# A nanobody against ThiS

ThiS is a small bacterial sulfur carrier protein used in thiamine biosynthesis. The site considered here is a largely hydrophobic face of its β-sheet, together with neighbouring loops, the edge of a helix and the C-terminal tail.

Target sequence: MPTATIKLYSVLAQHLPPGAEKNTAPLQIDAATTVGGLIGSLNLPPQHCHLVLLNGVFVPPDARGSTPVRDGDALAIWPPVAGG

Starting nanobody: QVQLVESGGGLVQAGGSLRLSCAASGFTISDNMNAWFRRAPGKEREFVAAIMPGSDNTFYTDSVKGRFTISRDHAKNTVSLQMNSLRPEDTAVYYCATLFSSSLEMYWGQGTRVTVSA

This is the structural model for those sequences.
Amino acid sequence: MPTATIKLYSVLAQHLPPGAEKNTAPLQIDAATTVGGLIGSLNLPPQHCHLVLLNGVFVPPDARGSTPVRDGDALAIWPPVAGG
Amino acid sequence: QVQLVESGGGLVQAGGSLRLSCAASGFTISDNMNAWFRRAPGKEREFVAAIMPGSDNTFYTDSVKGRFTISRDHAKNTVSLQMNSLRPEDTAVYYCATLFSSSLEMYWGQGTRVTVSA
């Protein structure tokens, strides 16, 4: 099964799927999965998806809907606020 | 006018140290998330370190944890990257970046070259 690893920081961690450890969880993906698609399916507030890294590479907001996520990829997302 | 200017790059032997500095003008650096990225030849810019506004929580890519320290100086309006125990694989152009809280736009400096020789 194709899977990616998602890591969600601060207030975003409340949106992690079951099985999360240390702010990290595996996600099942398919050939159509994009960064923006995962943000939507996890119900992440778009304004809280501030720093978005795919395999350490920044994904700007206008590229998220067209950036594919593939087997073995790591997606990390931080919110803009420091309080969490 | 928003501007980020990196300095402090150079040639250093493996095991050595360098301190990179990023001077911001046109905005207050501590109000925003600040980061360092690097680009090795033939690769995309990759995340190195970030520091959050307010709380100053820091985050690092795994390969630099324990060796690199990101910090800010509010009085000088600068972000710094202290790089210790340097390795040849740290060779890259290092970019300062600010991710503005209101717009989600990443603003980049021009980069400073770091070369680590064996």
């Amino acid at each position: 099964m194709p899977t990616a690893t998602i890591k969600l920081y601060s207030v975003l961690a409340q949106h992690l799927p079951p099985g999360a450890e240390k702010n990290t969880a595996p996600l099942q993906i398919d050939a159509a999965t994009t960064v923006g698609g995962l943000i939507g399916s996890l119900n992440l507030p778009p304004q809280h998806c501030h720093l978005v890294l795919l395999n350490g590479v920044f994904v700007p907001p206008d590229a998220r809907g067209s950036t594919p996520v593939r087997d073995g990829d790591a997606l990390a997302i931080w919110p803009p606020v420091a309080g969490g | 006018q928003v501007q980020l200017v990196e300095s402090g790059g150079g040639l250093v032997q493996a095991g050595g140290s360098l301190r990179l500095s990023c001077a911001a003008s046109g905005f207050t650096i501590s109000d925003n998330m600040n980061a360092w990225f690097r680009r090795a030849p033939g690769k995309e810019r990759e995340f190195v370190a970030a520091i959050m506004p307010g709380s100053d929580n820091t985050f690092y890519t795994d390969s630099v944890k324990g060796r690199f320290t990101i910090s800010r100086d509010h009085a000088k309006n600068t972000v710094s990257l202290q790089m210790n125990s340097l390795r040849p694989e740290d060779t890259a152009v290092y970019y300062c970046a600010t991710l503005f809280s209101s717009s989600l736009e990443m603003y980049w400096g021009q980069g400073t070259r770091v070369t680590v020789s064996a």

All structures and outcomes below are computed predictions, and none has been measured. Residues are numbered sequentially along each chain, not by an antibody scheme.

Initially, the nanobody's framework residues Phe37, Glu44 and Phe47 cover target Leu53 and Gly56 through Phe58. CDR1 Met33 meets target His50 and Leu51, CDR2 reaches target Tyr9, Trp78 and the tail, and CDR3 lies around target His50 and Phe58. Each candidate is made from, and compared with, the best design so far, called the reference.

## CDR3 and the target's aromatic residues

The first candidate changes Phe59 to Leu in CDR2 and Met106 to Tyr in CDR3, and is predicted to bind worse. In the reference, Phe59 rests on target Tyr9 and Trp78, and Met106 on target Phe58. The candidate cannot be placed reliably, so its contacts offer no explanation.

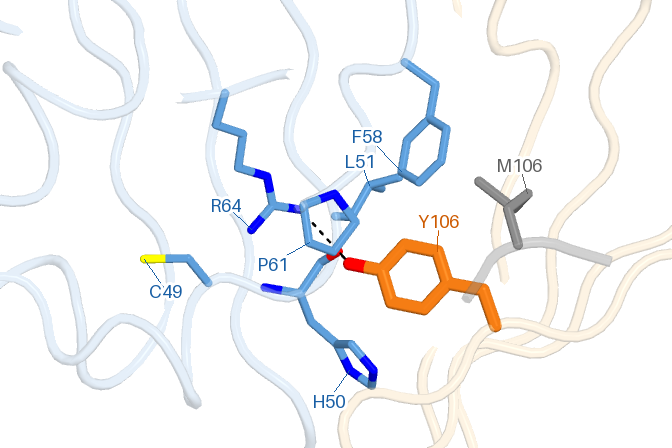
Met106 to Tyr near target His50, Leu51 and Phe58, with the old side chain gray, the new one orange and target residues blue. Each close-up shows one of several predicted models, with close polar atoms joined by dashes; only those that persist from model to model count as bonds in the text.

Swapping Phe100 to Ile and Leu104 to Gly, both in CDR3, makes predicted binding much stronger. Position 100 only grazes target His50 either way. Glycine gives up leucine's packing against target His50 and Pro61, and binder Met33 also leaves His50. Lost contacts do not explain a gain, though the loop may settle with less strain. This pair is carried forward as the reference.

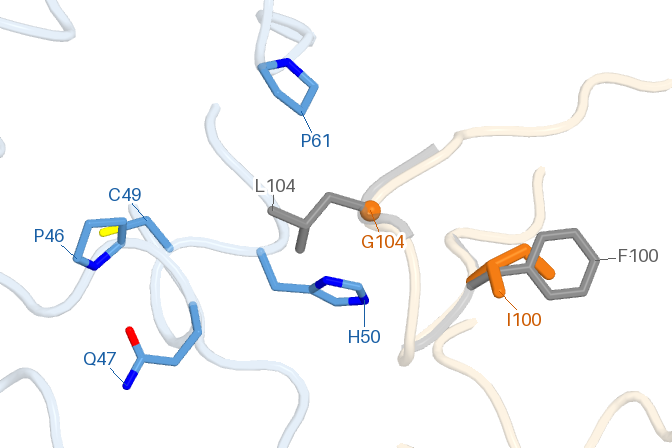
Leu104 to Gly and Phe100 to Ile, beside target His50 and Pro61.

Phe59 to Val, Gly104 to Phe and Met106 to Leu together give a much poorer predicted binder. No dependable pose emerges. Valine may be too short to span target Tyr9 and Trp78, but its effect cannot be separated from the CDR3 swaps.

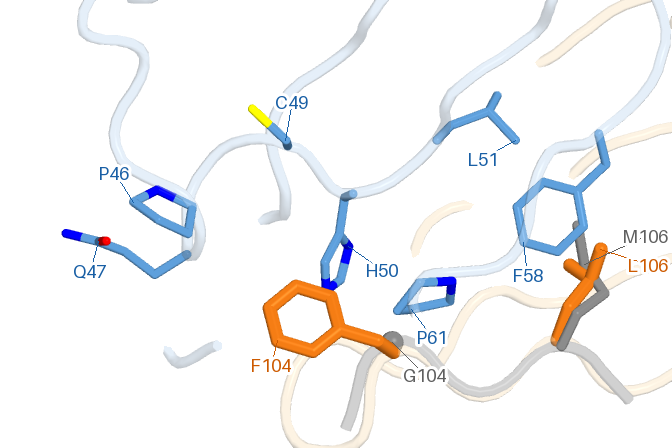
Gly104 to Phe and Met106 to Leu, with target His50, Phe58 and Pro61.

## CDR2 and the C-terminal tail

Met52 to Phe in CDR2, with Ser101 to Tyr in CDR3, is predicted to be beneficial. Methionine lay against target Val81, whereas the phenyl ring reaches Leu51, Trp78 and Ala82. Tyrosine packs against target Pro80, which serine only brushed. Binder Asn57 gains a hydrogen bond to the backbone of target Ala82, and binder Phe59 gains packing there, while Leu99 loses its backbone hydrogen bond to target His50. The flat rings plausibly cover this nonpolar surface more fully, and both enter the reference.

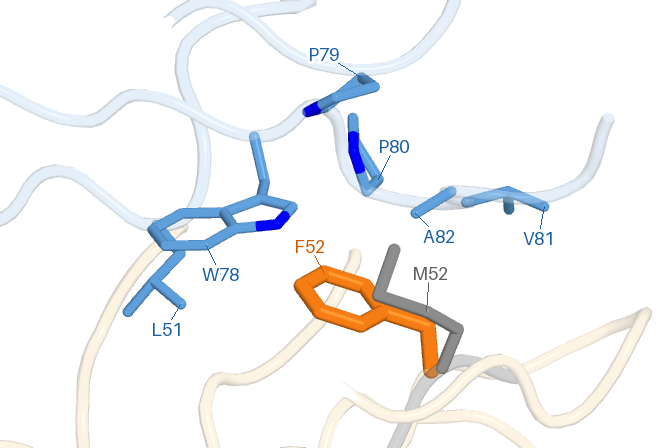
Met52 to Phe among target Leu51, Trp78, Val81 and Ala82.

Changing Asn57 to Thr and Ser103 to Thr is predicted to be neutral. Position 57 trades its hydrogen bond to target Ala82 for packing against Gly83, perhaps an even exchange, and CDR3 position 103 makes no lasting contact in either form. The reference stands.

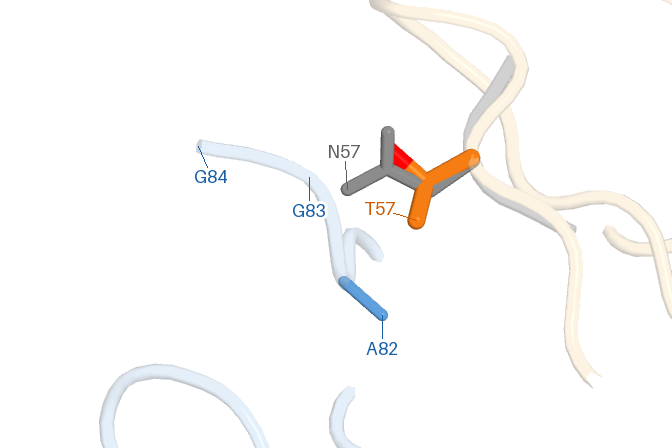
Asn57 to Thr alongside target Ala82, Gly83 and Gly84.

With Phe52 to Ser and Ser55 to Phe, predicted binding is much weaker. Ser52 loses the ring's packing on target Leu51, Trp78 and Ala82, while Phe55, like the serine it replaces, merely skims the tail. Binder Asn57 and Phe59 also let go of target Ala82, although Leu99 regains its bond to target His50. A ring elsewhere in CDR2 apparently cannot substitute.

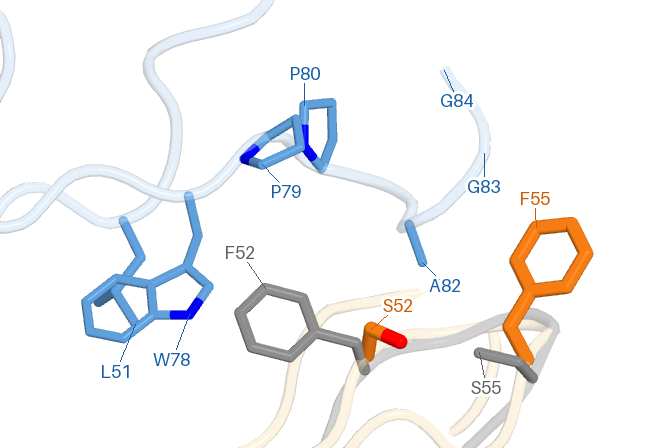
Phe52 to Ser and Ser55 to Phe, near target Trp78, Ala82 and Gly83.

## The patch around target His50, Leu51 and Phe58

Leu99 to Thr with Met106 to Phe is expected to hurt badly. Leucine bridges target His50, Leu51 and Phe58, but the shorter, more polar threonine scarcely reaches His50. Phe106 keeps target Phe58 and adds Leu51, which binder Phe52 loses. The added ring seems not to replace the leucine's coverage.

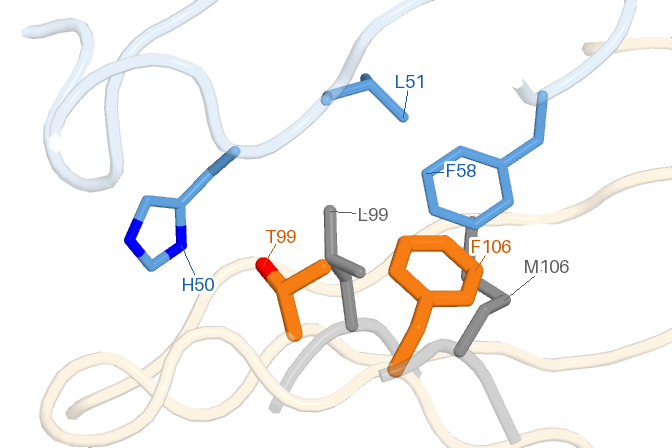
Leu99 to Thr and Met106 to Phe, facing target His50, Leu51 and Phe58.

The candidate with Leu99 to Ile, Tyr101 to Leu and Met106 to Leu is predicted to bind worse. Each position keeps its packing partners, and the Ile99 backbone bonds to target His50. The cost may lie in CDR2, where Phe52 loses target Leu51 and Phe59 loses target Ala82.

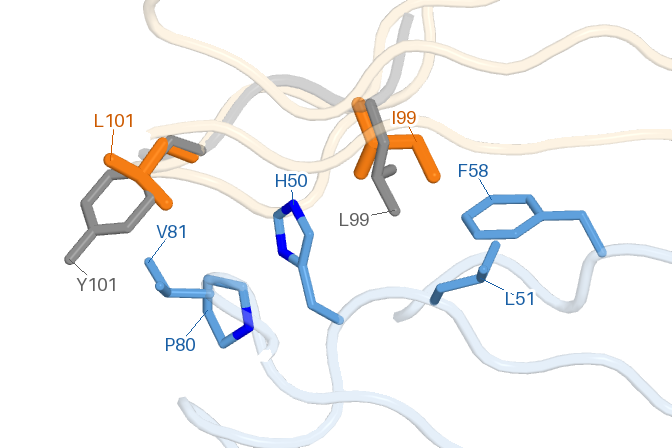
Leu99 to Ile and Tyr101 to Leu, with target His50, Phe58 and Pro80.

Phe59 to Ile plus Met106 to Trp is predicted to be strongly deleterious. Tryptophan spreads from target Phe58 onto His50 and Leu51, and hydrogen-bonds to the His50 backbone. However, Ile59 retains only target Trp78, binder Phe52 and Leu99 lose target Leu51, and binder Phe47 stops packing on target Gly56. The large indole may gain its contacts at its neighbours' expense.

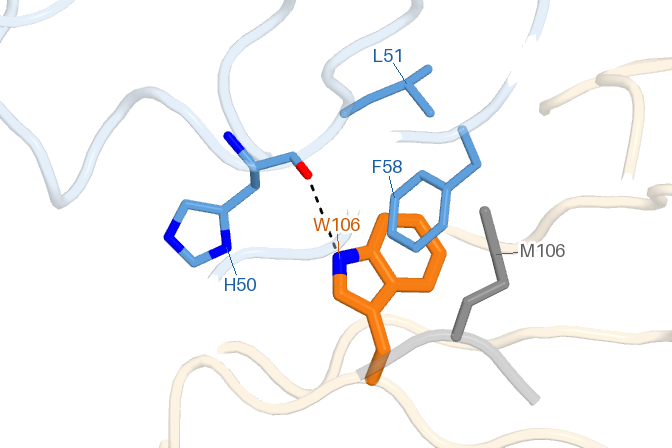
Met106 to Trp beside target His50, Leu51 and Phe58.

Predicted binding is far weaker after Leu99 to Thr, Ser103 to His and Gly104 to Arg. Thr99 packs on target His50 and bonds to it through its backbone, but abandons Leu51 and Phe58. His103 finds no steady partner, and Arg104 bonds to the backbone of target Pro46. These polar contacts probably cannot repay the lost hydrophobic packing.

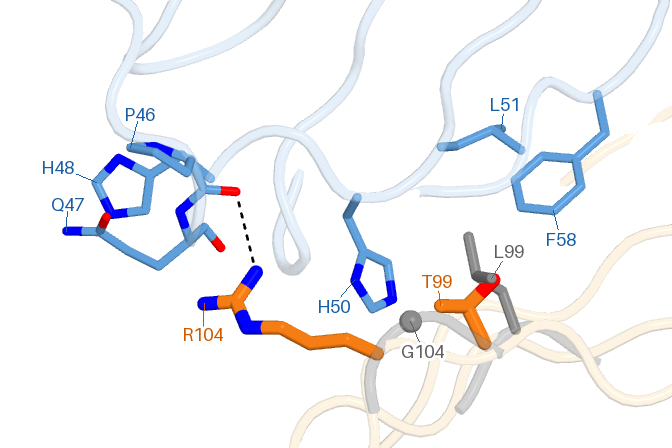
Leu99 to Thr and Gly104 to Arg, with target Pro46, His50, Leu51 and Phe58.

## Target Trp78, Ala82 and the His50 flank

Phe52 to Leu and Gly104 to Tyr make a much poorer predicted binder. Tyrosine bonds to the backbone of target Pro46 and Gln47 and packs against Gln47, His50 and Pro61, where glycine made little contact. Yet Leu52 keeps only target Ala82, from which binder Asn57 and Phe59 disengage. A loosened CDR2 may outweigh the additions.

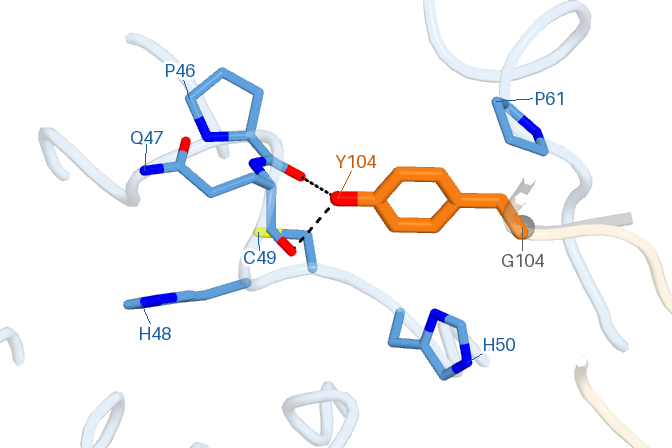
Gly104 to Tyr near target Pro46, Gln47, His50 and Pro61.

Combining Phe59 to Leu with Leu99 to Ile is expected to hurt greatly. Ile99 keeps leucine's partners, but Leu59 holds target Trp78 without Tyr9 or Ala82, and binder Phe52 moves from target Leu51 to Val81. This suggests that position 59 needs a ring's reach as well as hydrophobicity.

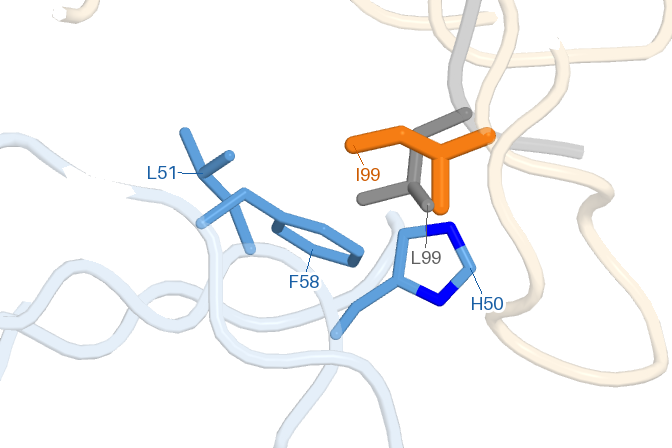
Leu99 to Ile with target His50, Leu51 and Phe58.

Given Phe52 to Ile and Gly104 to Met, the nanobody is predicted to bind far worse. Ile52 sits on target Val81 and Ala82, away from Leu51 and Trp78, while Met104 packs against target His50 and Pro61. The pose shifts, separating binder Glu44 from target Val57, and binder Asn57 and Phe59 from target Ala82. Either swap could drive the movement.

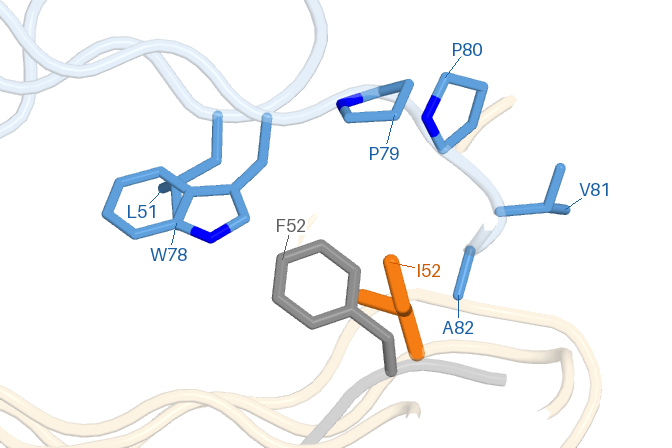
Phe52 to Ile near target Leu51, Trp78, Val81 and Ala82.

Phe59 to Ala with Met106 to Leu weakens predicted binding. Leu106 still meets target Phe58, but alanine keeps only target Trp78, and binder Phe52 loses target Leu51. The missing ring is again a likely cause, though the contacts do not explain why this candidate suffers less than some with larger replacements.

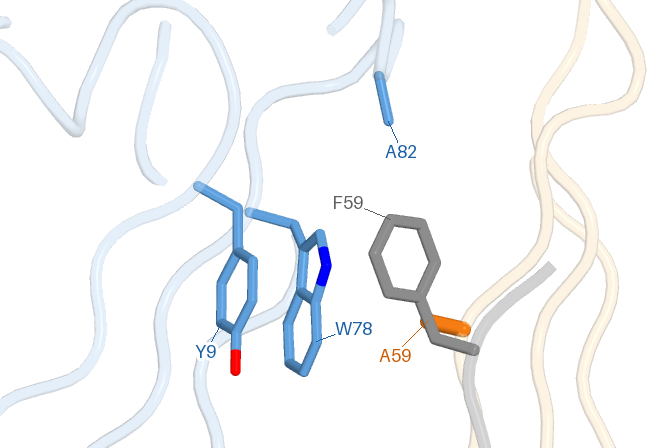
Phe59 to Ala opposite target Tyr9, Trp78 and Ala82.

## CDR1 and CDR3 around target His50

Met33 to Glu and Asn57 to Ser are predicted to be highly deleterious, and leave no trustworthy pose. Glutamate would put a charge where methionine meets the nonpolar target Leu51, and serine may be too short to bond to target Ala82.

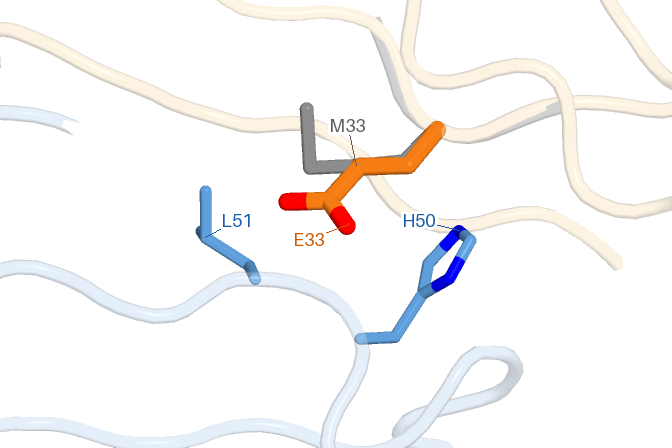
Met33 to Glu, overlaid on the reference pose, beside target His50 and Leu51.

Tyr101 to Gln with Gly104 to Trp leaves predicted binding about the same, and neither is kept. Glutamine preserves the packing on target Pro80, while tryptophan adds contact with target Gln47, Cys49, His50 and Pro61. Position 104 can apparently accommodate bulk, though here it brings no net gain.

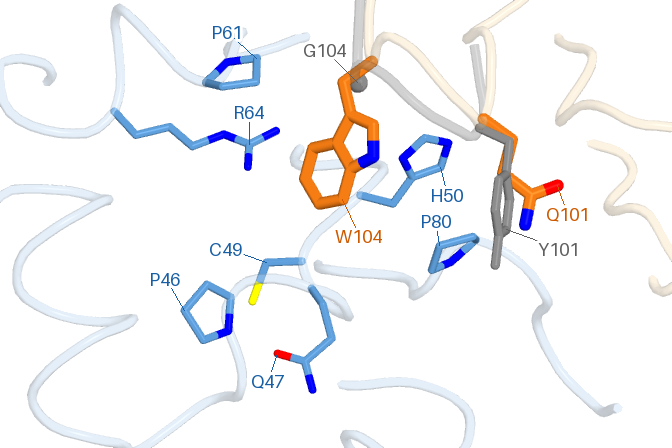
Gly104 to Trp and Tyr101 to Gln, with target Gln47, His50, Pro61 and Pro80.

Met33 to Ile, Ser103 to Thr and Glu105 to Gly yield a better predicted binder, which becomes the reference. Position 33 moves its packing from target Leu51 to His50, Thr103 now grazes target Pro61, and binder Phe52 exchanges target Leu51 for Val81. Position 105 has no steady contact before or after. Isoleucine may fit better, or glycine may relax CDR3, but no swap can be credited alone.

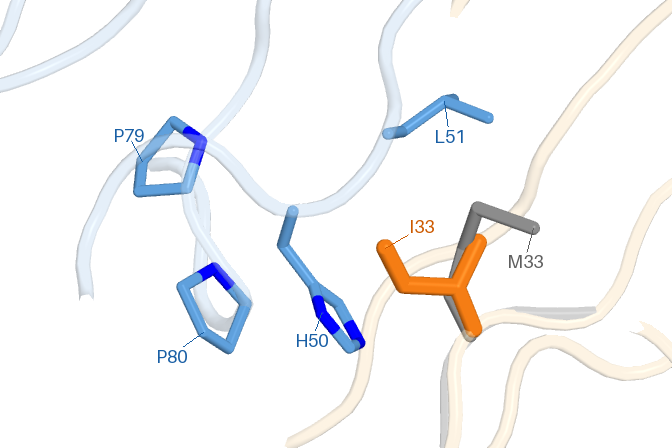
Met33 to Ile near target His50, Leu51, Pro79 and Pro80.

Swapping Ile33 to Phe and Phe52 to His makes predicted binding much weaker, with no reliable placement. Phenylalanine might crowd target His50, and the more polar histidine may suit target Trp78, Val81 and Ala82 poorly.

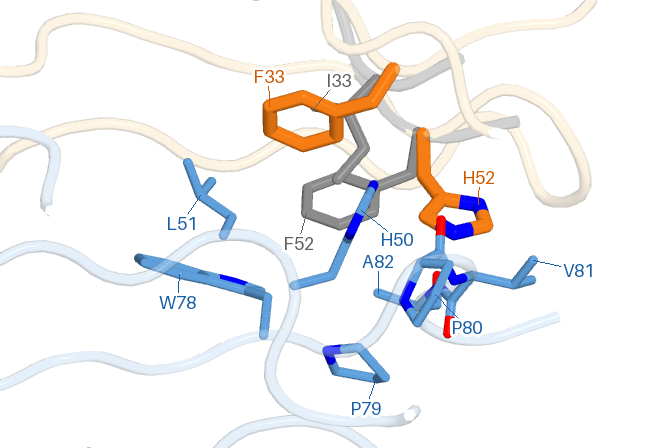
Phe52 to His and Ile33 to Phe, overlaid on the reference pose, with target His50, Trp78 and Ala82.

Leu99 to Arg with Met106 to Val is expected to hurt severely. The pose is again uncertain, but arginine would bring charge against target Leu51 and Phe58, and valine may fall short of the Phe58 ring that methionine reaches.

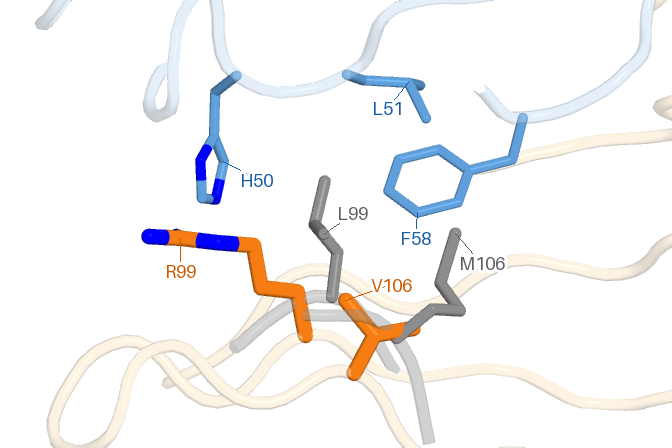
Leu99 to Arg and Met106 to Val, overlaid on the reference pose, with target His50, Leu51 and Phe58.

## The whole interface

The best design overall carries Ile33, Phe52, Ile100, Tyr101, Thr103, Gly104 and Gly105. It is predicted to bind far better than the starting nanobody, and its interface is modelled with confidence.

Final sequence: QVQLVESGGGLVQAGGSLRLSCAASGFTISDNINAWFRRAPGKEREFVAAIFPGSDNTFYTDSVKGRFTISRDHAKNTVSLQMNSLRPEDTAVYYCATLIYSTGGMYWGQGTRVTVSA

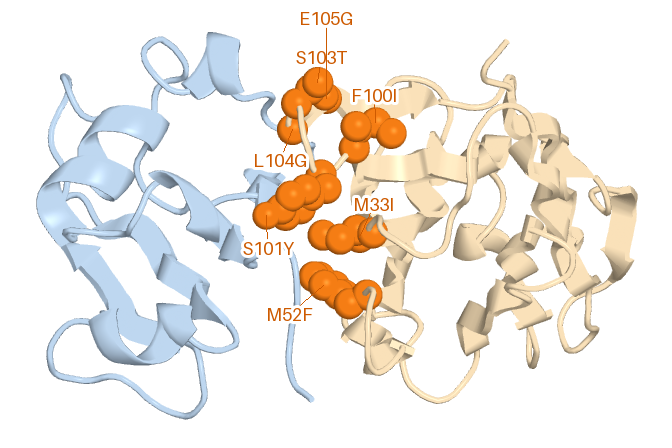
The final complex, with the target pale blue, the nanobody pale orange and side chains that differ from the start as orange spheres.

The predictions favor aromatic rings in CDR2: Phe52 against target Trp78, Val81 and Ala82, and Phe59 across target Tyr9, Trp78 and Ala82. Over target His50, Leu51 and Phe58, they favor nonpolar, nonaromatic side chains, namely Ile33, Leu99 and Met106. Framework Phe37, Glu44 and Phe47, never varied, complete the interface, including a hydrogen bond between the backbones of Phe47 and target Gly56.

The edges appear more tolerant. Binder Asn57 bonds to target Ala82 and Tyr101 covers target Pro80, but threonine and glutamine, respectively, occur there in candidates predicted to be neutral. At binder positions 104 and 105, glycine accompanies predicted gains despite little or no contact.

Because the swaps came in groups, these preferences are inferences. The predictions argue against shrinking the CDR2 rings, putting polar or charged side chains at binder positions 33, 52 or 99, and adding contacts at 104 or 106 while giving up the central hydrophobic packing.